# A nanobody interface with a PH domain-containing protein

The target is a PH domain-containing protein from a Saprospiraceae bacterium.

Target sequence: MGDNLFPEYSEQFLEDADHEKKWLAIIQQRVEELLEKDPGLLFSHLYRLDVEESILQSILKNVSANQLPTAISEEIWKRQKARIMSRKNNPQGWILDSDF

Starting nanobody, numbered sequentially along the chain: QVQLVESGGGLVQPGGSLRLSCAASGSISRLLRTGWYRQAPGEQRESVASMFVGMPPQYADSVKGRFTISRDNAKNTVALQMNSLKPEDTAVYYCHAVEIAGLYRNDYWGQGTQVTVSS

Predicted starting complex, target first:
Amino acid sequence: MGDNLFPEYSEQFLEDADHEKKWLAIIQQRVEELLEKDPGLLFSHLYRLDVEESILQSILKNVSANQLPTAISEEIWKRQKARIMSRKNNPQGWILDSDF
Amino acid sequence: QVQLVESGGGLVQPGGSLRLSCAASGSISRLLRTGWYRQAPGEQRESVASMFVGMPPQYADSVKGRFTISRDNAKNTVALQMNSLKPEDTAVYYCHAVEIAGLYRNDYWGQGTQVTVSS
């Protein structure tokens, strides 16, 4: 199982809006391809990225089909950004009890 | 279009088991989400179990640990194994699926199968 289904975002470009936009565009194209070609691979990878099933259910219910790649890509970005921000803000520090 | 046909309902005593099956006319590998809903007399239809393709299932709290949803892509079916049945599980059970086809979301429902749990 490949762990690099999506390109990795470089931490040095965090809060660089142009890089974030370019990365999101690449992810959106990849998600769109997987939704058409192999949705099982997409969703199994979303599971490994810890994207919550309840969020995916809400997106599926509330987002039009042509906007689905965008909505899913935003969730992938949120997961990657959260992991980067956690390392940057708390490299050796406490994990709150709800996360630990 | 996708057609869903449920089978396996019936009358069973409390504590018994039933296995529901849902056959799909199209490939279930293209269905993003499949699941089971139920509707008891006088109640609104409620979600019982569901799964996105490629992800583990989710269950209503009232059935967790007793019911198991599964997919069989080779047989093109979705099943619901129901154990330790209670009178409160009495309902019509519906198979449900969601497909994304191009720019459109399609929802499909079966006609339902009756489950009655009574002594």

Every structure and binding effect described here is computed, and none has been measured.

## CDR2 and its partner loops

The first design makes the replacements Q58R and Y104L in the starting nanobody, which serves as the template. Binder Q58, in CDR2, rests against target E53, while binder Y104, in CDR3, grazes target A65. If this pair is tested, it should come out far behind the template. No reliable binding arrangement emerges, so neither replacement can be singled out, and both are dropped.

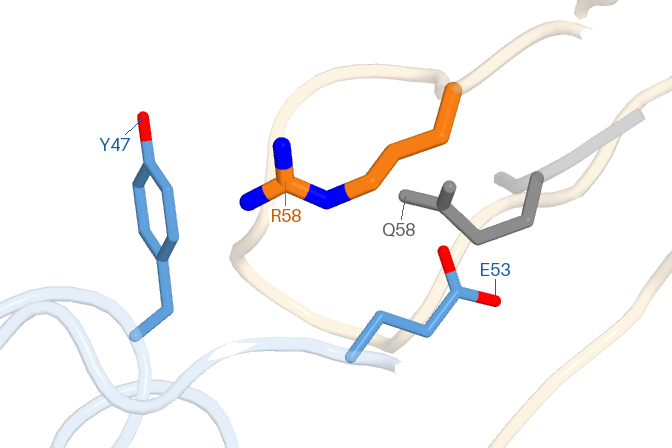
Q58R beside target Y47 and E53, with the old side chain gray, the new one orange and target residues blue. In every panel, a dashed line is a polar contact in that particular model; some don't hold up in repeat predictions, and the text doesn't count them.

P56T replaces a CDR2 proline that lies against target Y47. Applied to this binder, it is predicted to be highly detrimental to binding. The complex cannot be modelled with confidence. In this setting, the proline ring may help by shaping the loop or covering the tyrosine, and the template keeps it.

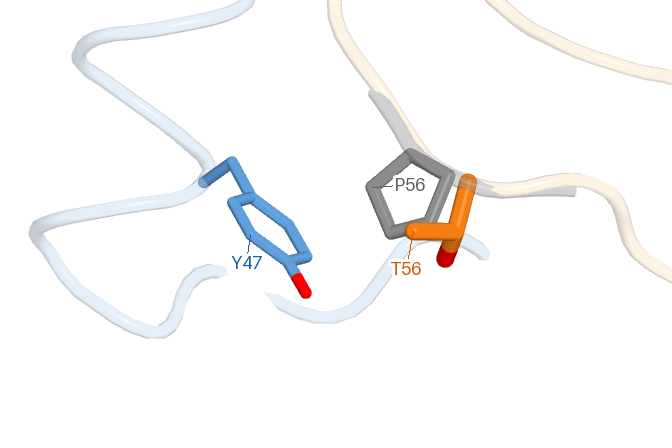
P56T beside target Y47.

The next design combines P56S with V98L. The proline meets target Y47, and the valine, in CDR3, meets target L60. The computed outcome is a large loss of binding. With no dependable structure, the effects of a more flexible CDR2 and a bulkier CDR3 side chain cannot be separated. Neither is kept.

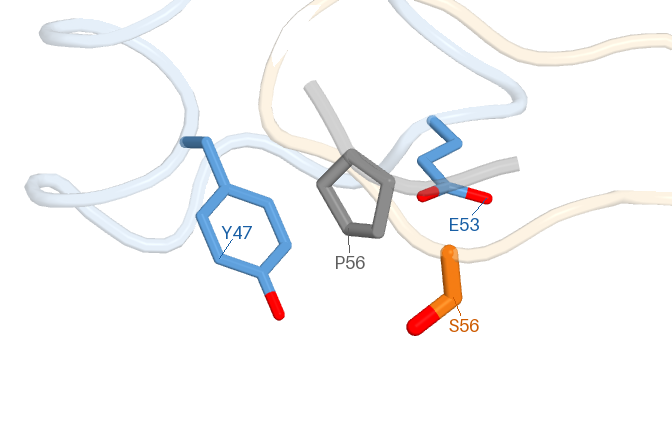
P56S near target Y47 and E53.

V53R and I100A alter two nonpolar contacts: binder V53 in CDR2 sits on target P39 and G40, and binder I100 in CDR3 on target A65 and L68. If tested, this design should fall far behind the template, which stands. Its placement on the target is unresolved. Introducing a long, charged side chain at one contact and trimming the other could each be costly.

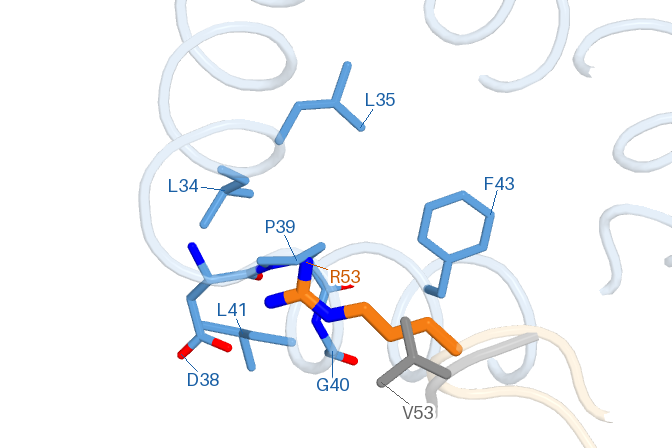
V53R laid onto the template's pose, among target residues including L35, P39, G40 and F43.

M55V is paired with R105W. Binder M55 in CDR2 reaches target F43, Y47, E53 and L56. Binder R105 in CDR3 leans on target L60 and hydrogen-bonds to the backbone of target L60 and K61. Together, the replacements are predicted to be very damaging to binding, and are discarded. No convincing complex results. Valine lacks methionine's reach and tryptophan cannot reproduce arginine's hydrogen bonding, so either might be responsible.

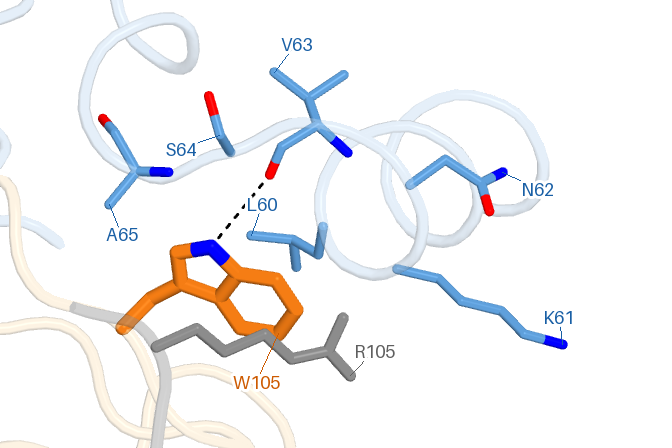
R105W beside the target segment from L60 to A65.

## The surface around target F43 and L60

R33N and P56V come next. Binder R33 in CDR1 hydrogen-bonds to target Q57 and lies along target Q57 and L60, while binder P56 meets target Y47. The expected outcome is a loss of binding, so the template is unchanged. The asparagine still touches target L60 but gives up Q57, and the valine retains target Y47. Hydrogen bonds appear from binder S50 to target Q57 and from the binder G102 backbone to target E36, while binder F52 leaves target E53 and binder I100 leaves target A65. The new bonds apparently do not repay the losses.

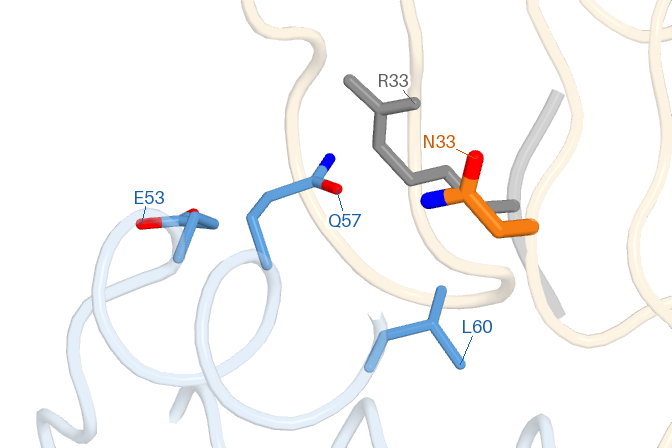
R33N with target E53, Q57 and L60.

G54W changes a CDR2 glycine that lightly brushes target G40, F43 and S44. In a test, it should trail the template by a wide margin. No trustworthy pose is found, and glycine stays. There is probably too little room for an indole ring, or the turn may need glycine's backbone freedom.

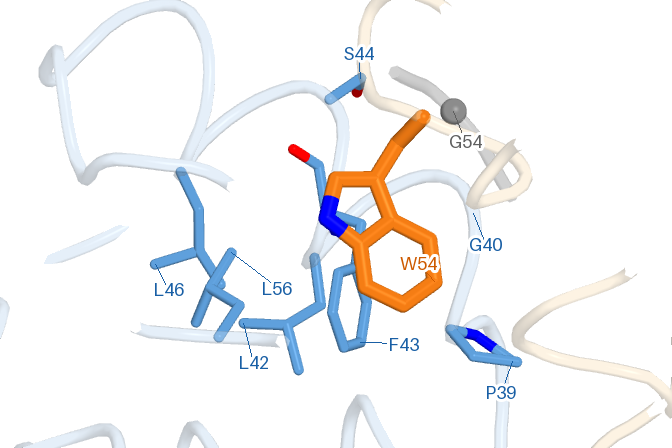
G54W laid onto the template's pose, among target residues including G40, F43 and S44.

V98F enlarges the CDR3 valine that contacts target L60. In this binder, it is predicted to weaken binding and is not retained. Phenylalanine still meets target L60, but binder R33 and R105 no longer lie against that leucine. The ring seems to displace its neighbours from a shared contact.

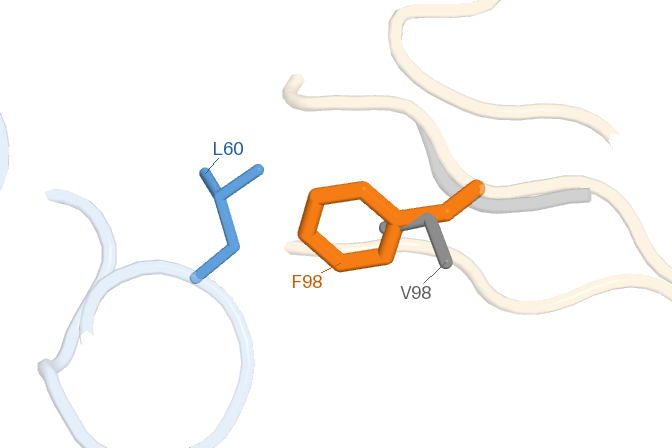
V98F beside target L60.

R30K in CDR1 accompanies G54P. The arginine only skims target E36, as the glycine does target G40, F43 and S44. The modelled outcome is a large loss of binding, and both are set aside. There is no reliable complex to inspect. Since lysine preserves the charge, proline's restriction of the turn is the likelier cause, though it is not isolated.

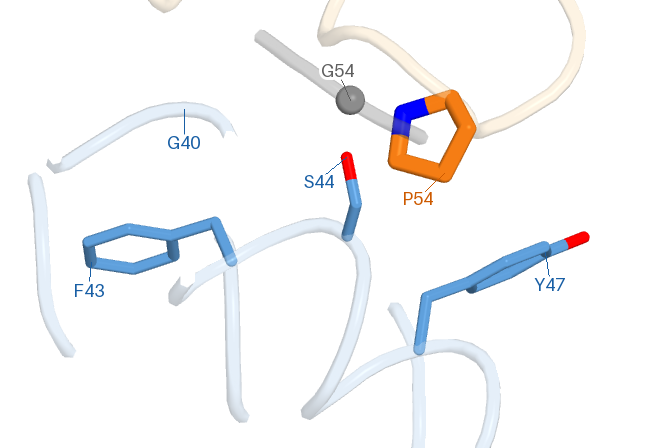
G54P near target G40, F43, S44 and Y47.

F52E replaces a CDR2 ring that contacts target F43, E53, L56, Q57 and L60. If tested, it should finish far behind the template, so phenylalanine remains. The binder finds no well-defined position. Glutamate probably fails both by removing a broad nonpolar surface and by bringing a negative charge near target E53.

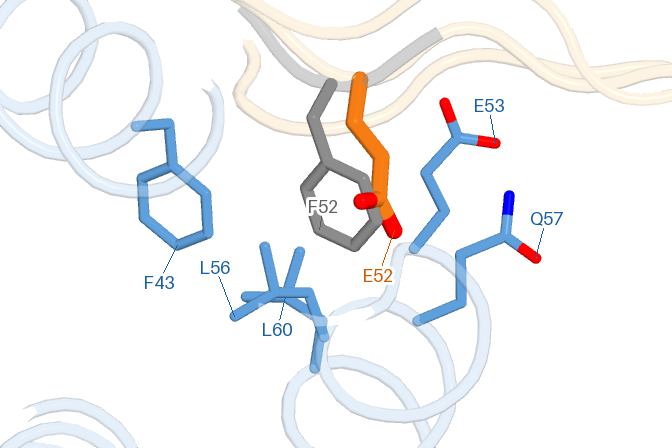
F52E among target F43, E53, L56, Q57 and L60.

## The tip of CDR3

G102S and L103G change adjacent CDR3 residues. The glycine grazes target A65, and the leucine rests on target N66. Applied together, they are predicted to benefit binding, and this design becomes the template. The backbone of binder S102 hydrogen-bonds to target E36, binder G103 lightly touches target A65 and N66, and binder I100 loses its contact with target A65. Moving the glycine along by one residue may let the loop present its backbone more favorably, but neither replacement can take the credit alone.

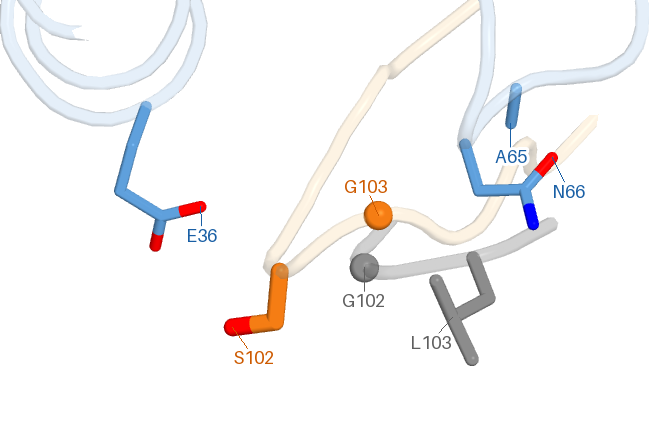
L103G and G102S with target E36, A65 and N66.

G103Y puts an aromatic ring on the glycine now skimming target A65 and N66. The predicted outcome is a loss of binding, and glycine is retained. The tyrosine hydrogen-bonds to target E32 and lies against target E32, N66 and P69. Binder I100 gains target L35 and F43, and binder S102 settles against target E36. However, binder R33 and V98 lose target L60, and binder V53 loses target P39. A large side chain here may gain local contacts by unseating others.

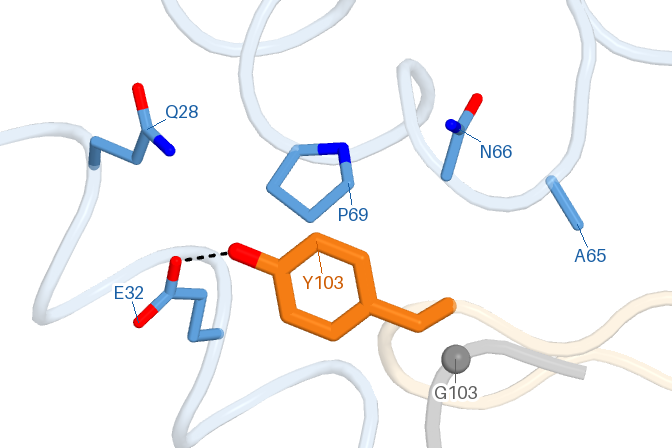
G103Y with target Q28, E32, A65, N66 and P69.

## The CDR2 turn and the interface rim

S29T and G54A each add a methyl group. Binder S29 in CDR1 brushes target P39, and binder G54 brushes target G40, F43, S44 and Y47. If the pair is tested, it should come out behind the template, so it is not carried forward. Both new residues remain in only light contact. Binder M55 gains target Q57 and binder P56 gains target E53, but binder F52 loses target F43 and E53. Even alanine may disturb the turn, although the threonine could contribute.

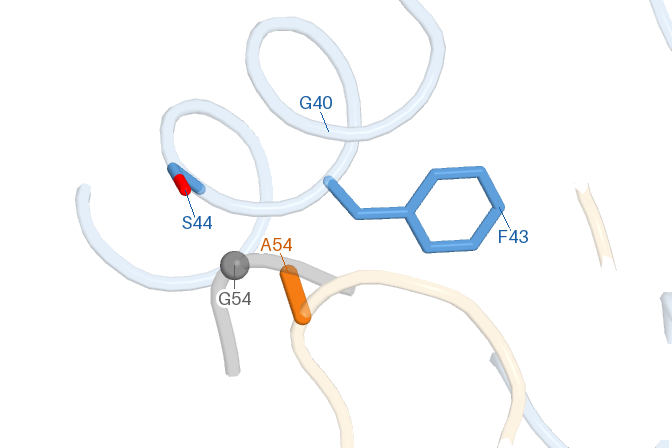
G54A near target G40, F43 and S44.

M55L replaces the CDR2 methionine spanning target F43, Y47, E53 and L56. Applied to this binder, it is predicted to improve binding, and it enters the template. Leucine contacts target F43, L56 and Q57. Binder V53 gains target F43, while binder P56 meets target E53 and hydrogen-bonds through its backbone to target Q57. Binder F52 gives up target F43 and E53, and binder R33 gives up target L60. The branched, nonpolar side chain appears to seat the turn better against the target helices.

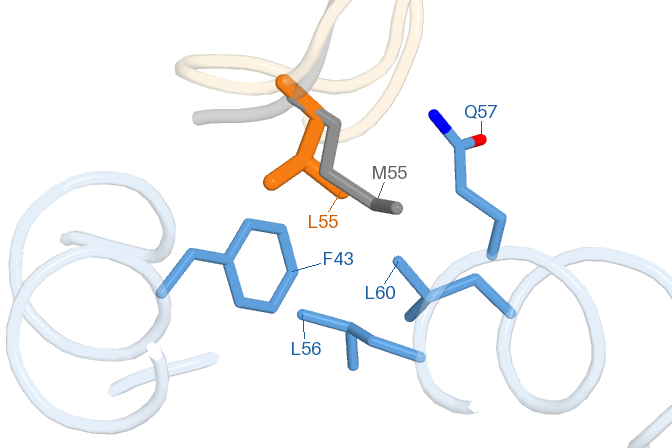
M55L with target F43, L56, Q57 and L60, the earlier binder laid onto the new pose.

L55H is combined with Y104G. The leucine lies against target F43, L56 and Q57, and the CDR3 tyrosine just reaches target A65. The computed outcome is a large loss of binding, and the template stands. The binder shifts, with histidine touching target Y47 and E53 and hydrogen-bonding to target E53 and the target F43 backbone. Binder L32 gains target P39 and binder F52 gains target F43 and L56, but binder V53 loses target P39 and F43, and binder P56 loses target E53. A polar ring may suit this patch poorly, and removing the tyrosine may also loosen CDR3.

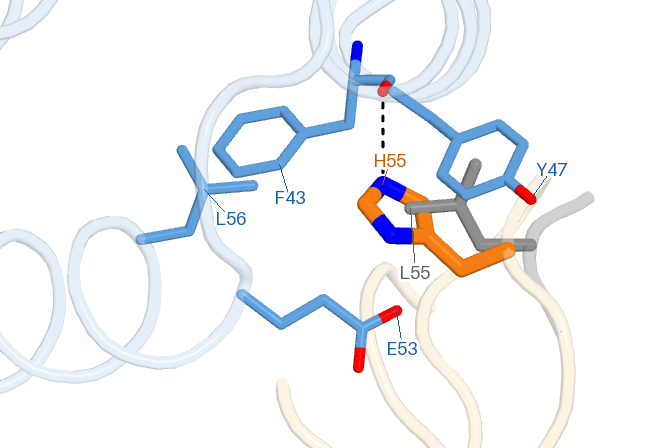
L55H with target F43, Y47, E53 and L56, the earlier binder laid onto the new pose.

P56T is now paired with E99R. The proline touches target E53 and hydrogen-bonds through its backbone to target Q57, whereas binder E99 in CDR3 has no lasting contact with the target. If tested, this design should come out ahead, and it becomes the template. Threonine bonds to target E53 and Q57 through its backbone, and to target E53 through its hydroxyl. The arginine grazes target E36. Binder L55 gains target E53, binder I100 gains target L35, and binder G103 forms a main-chain hydrogen bond with the target N66 backbone.

Unlike proline, threonine has a backbone NH to donate, and arginine may complement the acidic target E36. P56T alone is strongly unfavorable in predictions for the starting nanobody, so its effect seems to depend on context, perhaps the turn's seating after M55L or the accompanying E99R.

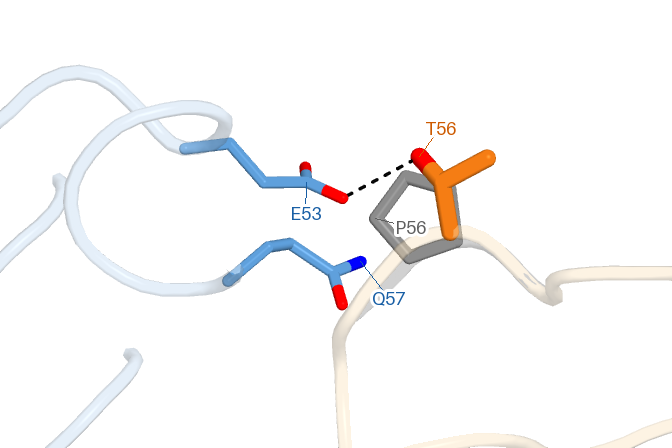
P56T beside target E53 and Q57.

R30G and Q58D alter two lightly engaged residues: binder R30 skims target E36, K37 and P39, and binder Q58 skims target Q57 and K61. Applied to this binder, the pair is predicted to be roughly neutral for binding, and the template is kept. Glycine stays near the same residues, and aspartate forms a salt bridge with target K61. The contacts do not explain why this brings no gain, though an exposed ion pair is often worth little.

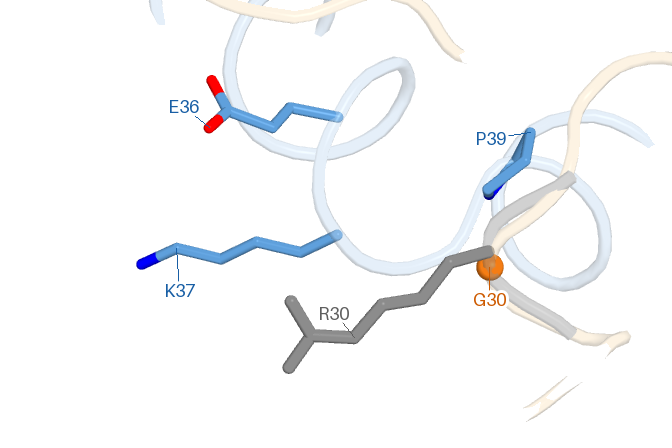
R30G near target E36, K37 and P39.

## The interface as a whole

The best design carries M55L, P56T, E99R, G102S and L103G, and is predicted to bind far better than the starting nanobody.

Final sequence: QVQLVESGGGLVQPGGSLRLSCAASGSISRLLRTGWYRQAPGEQRESVASMFVGLTPQYADSVKGRFTISRDNAKNTVALQMNSLKPEDTAVYYCHAVRIASGYRNDYWGQGTQVTVSS

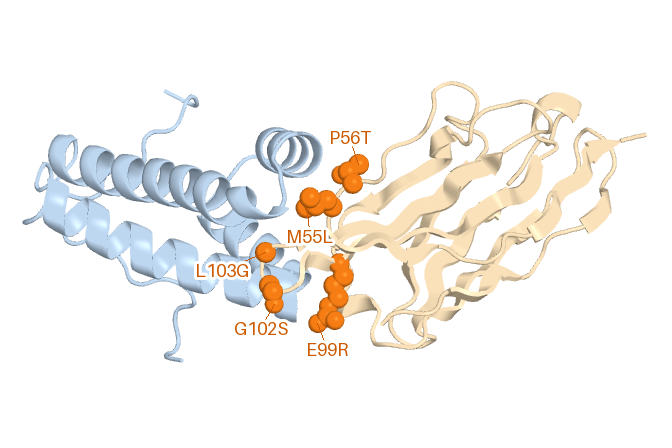
The whole final complex, with the target pale blue, the binder pale orange and side chains that differ from the start as orange spheres.

The predictions favor a nonpolar core against the target's helices. Binder L32, V53 and L55 gather around target F43, binder F52 covers target L60 and K61, and binder I100 meets target L35 and A65. Leucine is preferred to methionine at binder position 55, phenylalanine to glutamate at 52, and valine to phenylalanine at 98.

Around that core, they favor hydrogen bonds made largely by the binder's backbone: T56 to target E53 and Q57, S102 to target E36, and G103 to target N66. Small residues suit these positions, although threonine at 56 is supported only alongside the other retained replacements.

The predictions argue against replacing binder G54, adding aromatic bulk at 98 or 103, and placing an acid at 52. Paired replacements also suggest, less firmly, avoiding charged or polar side chains at 53 and 55. An added hydrogen bond or salt bridge is not enough by itself to improve modelled binding, which appears to depend on how the loops sit together.